User: My target is the eukaryotic small ribosomal subunit protein eS10: MLMPKKNWVAIYELLFKEGVMVAKKDVHMPKHPELADKNVPNLHVMKAMQSLKSRGYVKEQFAWRHFYWYLTNEGIQYLRDYLHLPPEIVPATLRRSRPETGRPRPKGLEGE

My starting binder is a nanobody, numbered sequentially rather than by an antibody scheme: QVQLQESGGGLVQAGGSLRLSCTTSGFTFRILTMSWFRQAPGEEREFVGAIIARSGVIYYADSVKGRFTISRDNAKNTFYLQMNSLKTEDTAVYYCAAQAFSGGGRSFYEYWGQGTQVTVSS

Predicted starting complex, target first:
Amino acid sequence: MLMPKKNWVAIYELLFKEGVMVAKKDVHMPKHPELADKNVPNLHVMKAMQSLKSRGYVKEQFAWRHFYWYLTNEGIQYLRDYLHLPPEIVPATLRRSRPETGRPRPKGLEGE
Amino acid sequence: QVQLQESGGGLVQAGGSLRLSCTTSGFTFRILTMSWFRQAPGEEREFVGAIIARSGVIYYADSVKGRFTISRDNAKNTFYLQMNSLKTEDTAVYYCAAQAFSGGGRSFYEYWGQGTQVTVSS
Repeated sequence: MLMPKKNWVAIYELLFKEGVMVAKKDVHMPKHPELADKNVPNLHVMKAMQSLKSRGYVKEQFAWRHFYWYLTNEGIQYLRDYLHLPPEIVPATLRRSRPETGRPRPKGLEGE
Repeated sequence: QVQLQESGGGLVQAGGSLRLSCTTSGFTFRILTMSWFRQAPGEEREFVGAIIARSGVIYYADSVKGRFTISRDNAKNTFYLQMNSLKTEDTAVYYCAAQAFSGGGRSFYEYWGQGTQVTVSS
């Protein structure tokens, strides 16, 4: 599938800025909600994430009709290079310094 | 402690309205999606609707579109389901759920509330 370069750039910019991407599993959705102002189809986001996943640049989780992706360390470096960003620029996932106070759940719904 | 806490369930007559609330607390993880689900006795859990936290975009199941409205109040960490024109088939336990991301652990987490009963009488 051919995708306009402007769409690749918009998708990569959002993913790098936030460190995560969310998309509904719906190939007929005409615009991805977070990129609707740039007219980026949901299918283009899904295809871009599939490409990054196959190269080890994102990890994927699927839950209740939605895909969730996060950048790996390798993916951060790839996108930084692709977008020509200086080395001190990092995604929001690495800039959030508030300590985690909840218990991650290895097993349960109500926390620890 | 991470918690999702539903409220606002109860008994209502068909054609009536009810507003459910889901208050989030204890989250240091980044909430990505908040959702409403429902489960009638003997049935599988059914998606009702969701809001994407970053964009505010809202999705609805076809069975509730036009009758139910999702909203949020970020200042109160509260996620709402306004249910109008209720029908007896809307009777169910309603759950809120969250998908969240821990940047430190690089993991996605799924959280569920305890549920609130909605009963629509004819």

Where does it sit?

Advisor: It covers a strand surface carrying target V20, V22, Y68 and Y70, and reaches the target's acidic E18 and E34 and loop residue W64. All structures and binding outcomes here are predictions, with no measurements behind them.

User: Binder L32 in CDR1 rests on target V22 and Y68, and R54 in CDR2 forms salt bridges with target E18 and E34. If I introduce L32F and R54M, does binding go down?

Advisor: Yes, predicted binding drops, and no reliable pose emerges. Added bulk or lost charge could be responsible.

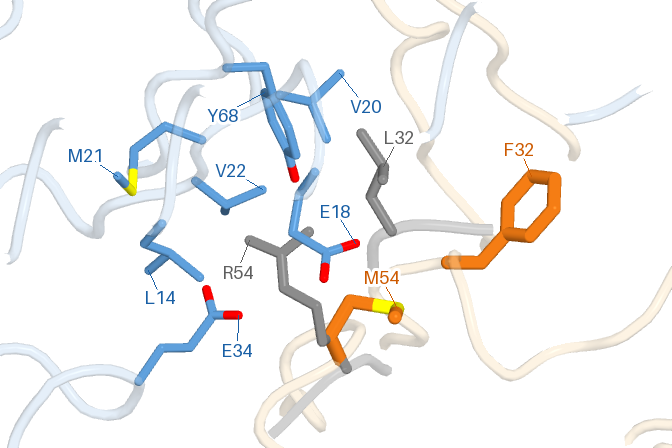
L32F and R54M overlaid on the parent pose near target E18, V22, E34 and Y68, with old side chains gray, new ones orange and target residues blue. Each close-up shows one of several predicted models, with close polar atoms joined by dashes; the text goes by what most predictions agree on, which may be fewer bonds.

User: In CDR3, R106 hydrogen-bonds to target Y70, L71 and N73, while F108 lies against target Q61, Y68, W69 and Y70. Should I prioritize R106F with F108Q?

Advisor: No, deprioritize it; modelled binding falls. The mutant cannot be placed confidently. Losing F108's aromatic packing may contribute, but neither change is isolated.

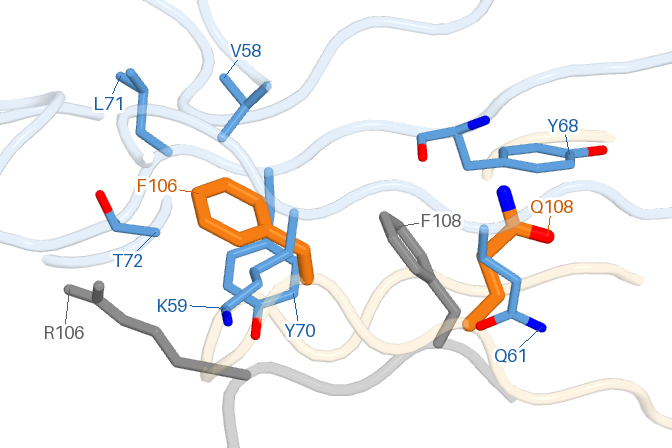
R106F and F108Q overlaid on the parent pose near target Q61, Y68, Y70 and L71.

User: What do R54G and Y59F do to binding? In CDR2, R54 pairs with the two target glutamates, and Y59 touches target K24 and M29.

Advisor: They are predicted to weaken it. Without a dependable pose, I cannot separate losing the arginine from losing the tyrosine hydroxyl.

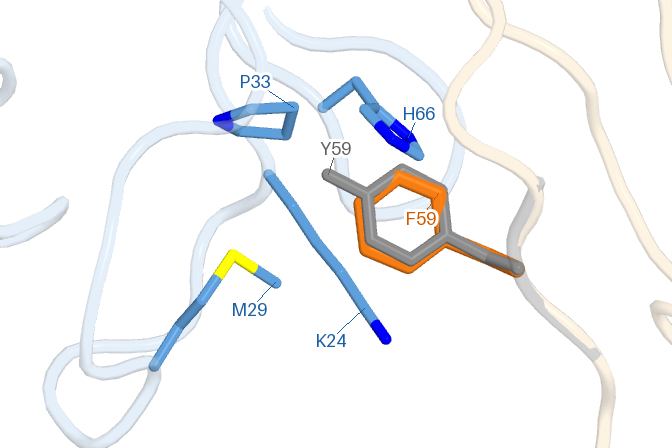
Y59F overlaid on the parent pose near target K24, M29, P33 and H66.

User: Is the binder improved by L32N, I52L and Y111K? L32 contacts target V22 and Y68, I52 in CDR2 grazes target V22 and H66, and Y111 in CDR3 grazes target P104.

Advisor: It appears not; computed binding worsens and the pose is uncertain. A polar asparagine may suit L32's hydrophobic contacts poorly, though any of the three could matter.

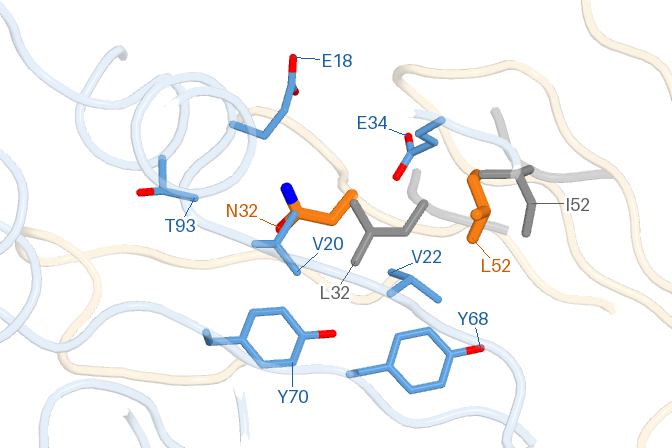
L32N and I52L near target V20, V22, E34 and Y68.

User: If I introduce I52E alone, replacing that light contact with target V22 and H66, does binding go down?

Advisor: No, predicted binding goes up sharply, and this becomes the parent sequence. E52 packs against target H66 and hydrogen-bonds to it, which isoleucine's side chain cannot do and which likely explains the gain. The pose also shifts: binder F27 reaches target R98, and binder F101 trades target T93 for Y68.

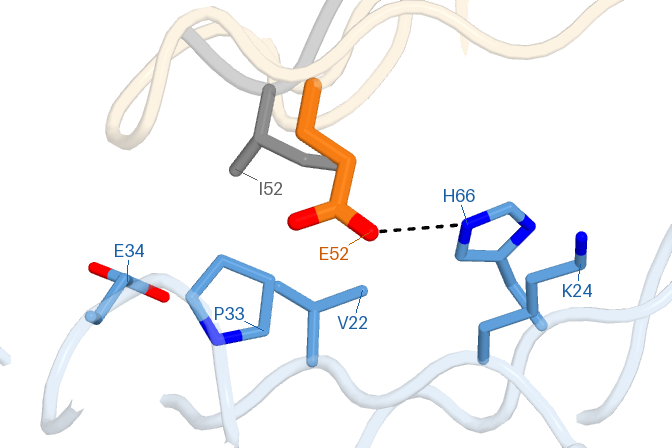
I52E near target V22, K24 and H66.

User: E52 now holds target H66. In CDR3, Q99 touches target Y68, and F101 touches target V20, Y68, W69 and Y70. Should I prioritize E52R, Q99I and F101R together?

Advisor: No; expected binding falls steeply, with no trustworthy pose. The arginines plausibly disrupt both the histidine contact and the aromatic packing.

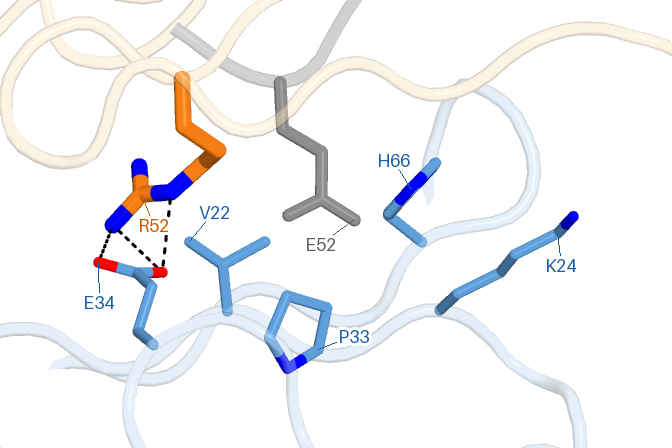
E52R near target K24, E34 and H66.

User: What does R106Q do? In this parent, binder R106 hydrogen-bonds through its backbone to target Y70.

Advisor: It greatly weakens predicted binding and leaves the pose unresolved. Glutamine could keep a backbone bond, so that contact does not explain the loss.

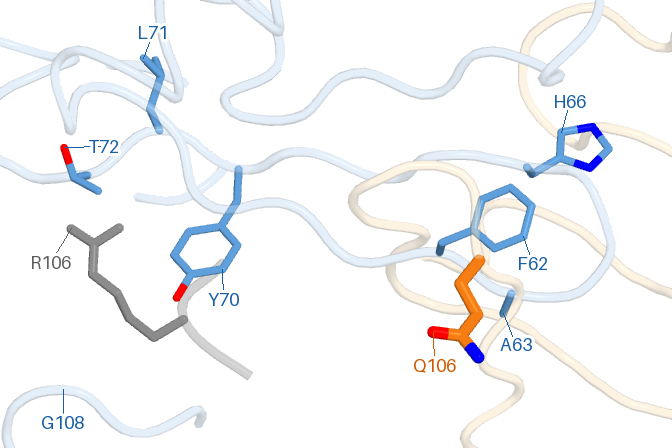
R106Q overlaid on the parent pose near target Y70, L71 and T72.

User: Is the binder improved by F29S, R54L and G104D? F29 in CDR1 has no lasting contact, R54 engages target E18, E34 and the V20 backbone, and G104 in CDR3 brushes target T93.

Advisor: It appears not; computed binding is about the same, so the parent sequence stays. In a shifted pose, S29 remains free, L54 touches target E34, D104 brushes target Y70, and binder G103 gains a backbone hydrogen bond to that tyrosine. The salt bridges seem dispensable here, unless the other changes compensate.

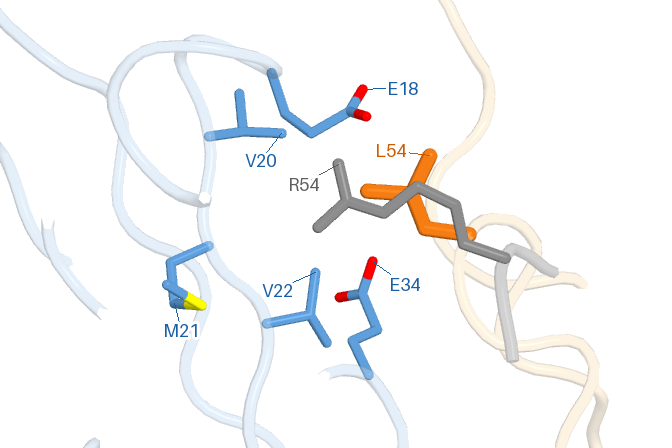
R54L near target E18, V20 and E34.

User: If I introduce E52L and R106L, at the positions bonded to target H66 and Y70, does binding go down?

Advisor: Yes, it drops heavily in the prediction, and no clear pose forms. Leucine cannot reproduce E52's hydrogen bond, although R106L may also cost something.

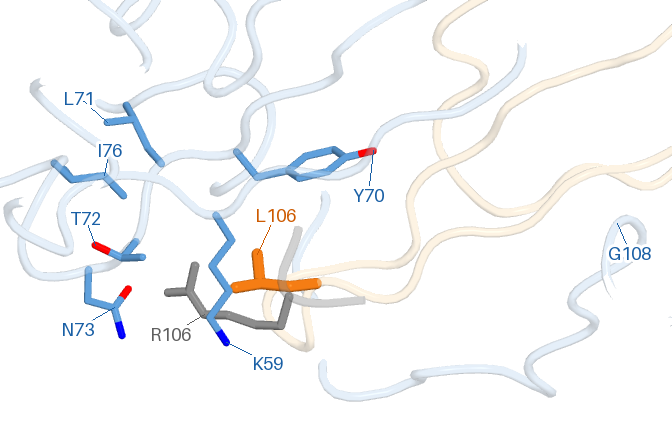
R106L near target Y70, L71 and N73.

User: Should I prioritize L32F by itself? Binder L32 currently leans on target Y68.

Advisor: No, deprioritize it; predicted binding falls a long way. There is no reliable pose, but the ring may be too large for this spot.

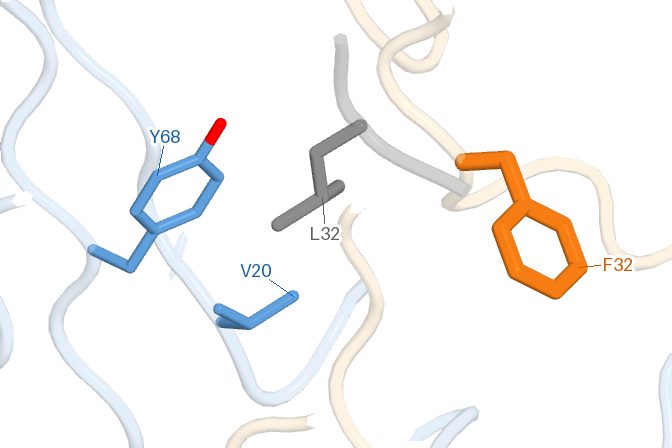
L32F near target V20 and Y68.

User: What do L32I and F108L do? Both binder residues touch target Y68, and F108 also meets target Q61 and A63.

Advisor: They weaken modelled binding. I32 contacts target V22 and Y68, and L108 contacts target Q61, Y68 and Y70, but the pose shifts and binder F101 loses Y68. Side-chain shape probably matters here as well as hydrophobicity.

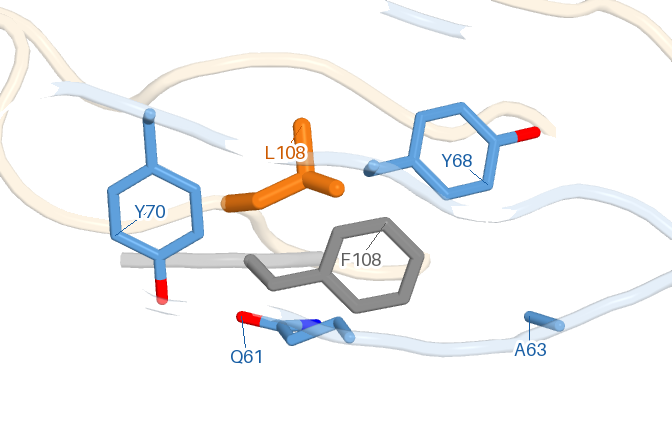
F108L near target Q61, A63, Y68 and Y70.

User: Is the binder improved by R54Q, S55K and Y59F? In CDR2, R54 pairs with target E18 and E34, S55 touches target P33, and Y59 touches target K24, M29 and H66.

Advisor: It appears not; predicted binding worsens greatly, with no settled pose. Both mutants containing Y59F lose ground, so the hydroxyl may matter, but each carries other changes.

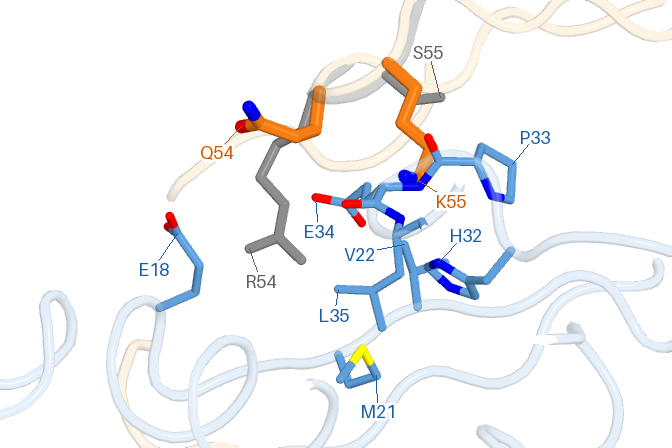
R54Q and S55K overlaid on the parent pose near target E18, P33 and E34.

User: If I introduce E52D, R54I and Y59V, where CDR2 meets target H66, the glutamates, K24 and M29, does binding go down?

Advisor: Yes, computed binding drops sharply, and placement is uncertain. Aspartate may be too short to reach target H66, and valine offers less packing surface than tyrosine.

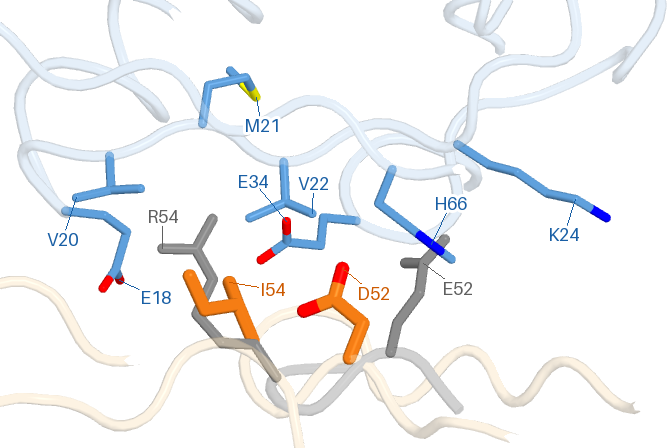
E52D and R54I near target E18, E34 and H66.

User: Binder L32 touches target Y68, and binder E110 in CDR3 hydrogen-bonds to target W64. Should I prioritize L32V with E110R?

Advisor: No; binding is predicted to be far weaker, without a convincing pose. Reduced packing at 32 or the charge reversal at 110 could account for it.

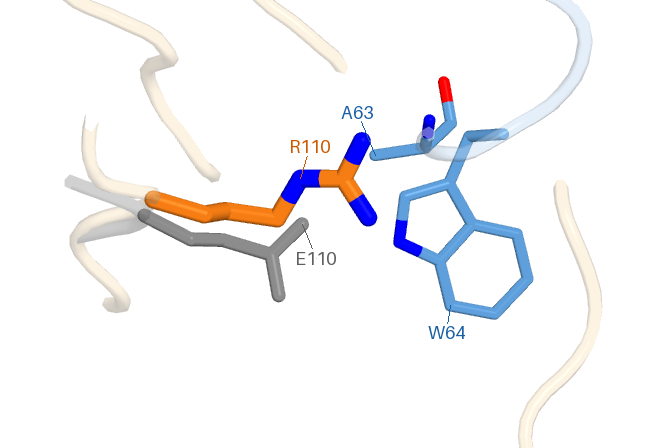
E110R overlaid on the parent pose near target A63 and W64.

User: What do T33V and G103A do? T33 in CDR1 packs against and hydrogen-bonds to target Y68, while G103 in CDR3 has no consistent contact.

Advisor: They strengthen predicted binding, and this mutant becomes the parent sequence. V33 lies against target H66 and Y68, and A103 grazes target T93. As the pose shifts, binder F101 regains T93 and binder F108 reaches target V20. Valine may suit the aromatic surroundings, or alanine may stiffen the loop.

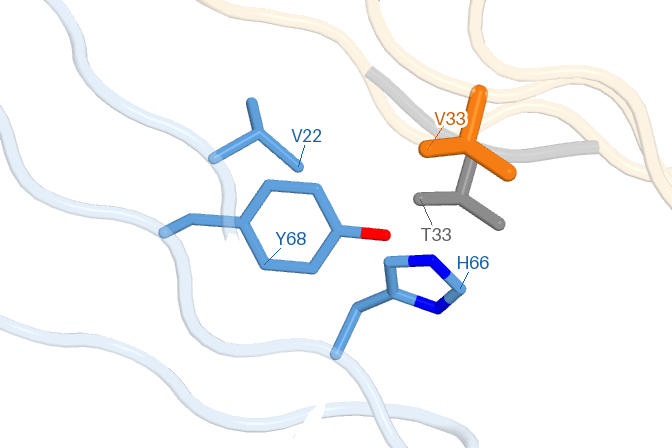
T33V near target V22, H66 and Y68.

User: Is the binder improved by Q99I, R106Y and E110Q? Q99 touches target Y68, R106 bonds to target Y70 and L71, and binder E110 only skims target A63, W64 and the C-terminal tail.

Advisor: It appears so; predicted binding rises, and all three carry forward. I99 contacts target W64 and Y68. Y106 rests on target Y70 and L94, keeping the bond to L71's backbone. Binder Q110, V33, S35 and A97 all pack against W64. Burying that tryptophan and adding tyrosine packing probably help, but no single change can take the credit.

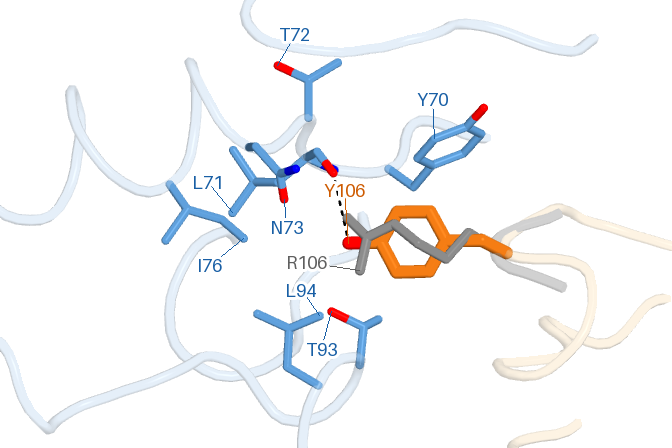
R106Y near target Y70, L71 and L94.

User: Which design is best overall?

Advisor: The one combining T33V, I52E, Q99I, G103A, R106Y and E110Q. It has a confidently modelled interface and is predicted to bind far better than the start: QVQLQESGGGLVQAGGSLRLSCTTSGFTFRILVMSWFRQAPGEEREFVGAIEARSGVIYYADSVKGRFTISRDNAKNTFYLQMNSLKTEDTAVYYCAAIAFSAGGYSFYQYWGQGTQVTVSS

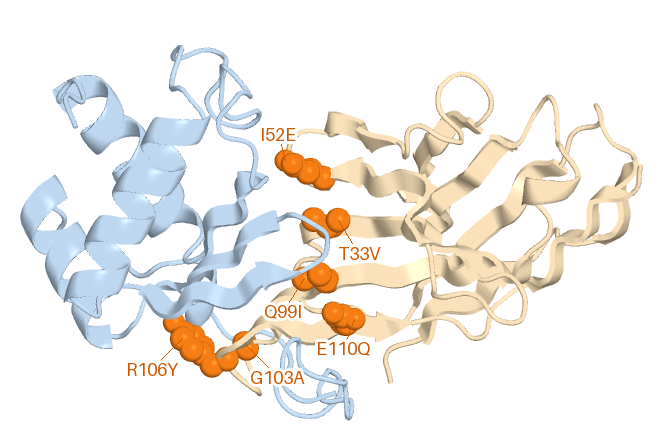
The final complex, with the target pale blue, the binder pale orange and side chains that differ from the start as orange spheres.

User: What does this target want from a binder?

Advisor: The predictions most clearly favor glutamate at binder 52, hydrogen-bonded to target H66. They also favor hydrophobic cover over target W64, Y68 and Y70: leucine at binder 32, valine at 33, isoleucine at 99 and phenylalanines at 101 and 108. Tyrosine at 106 offers both packing and a bond to target L71, tyrosine at 59 covers target K24 and M29, and neutral glutamine at 110 lies against W64. These preferences mostly rest on combined changes.

The predictions disfavor L32F and R106Q individually. Less certainly, they argue against arginine at binder 101 or 110, replacing Y59 or F108, and swapping E52 even for aspartate. Binder R54's salt bridges look less essential, since one mutant loses them with little predicted effect.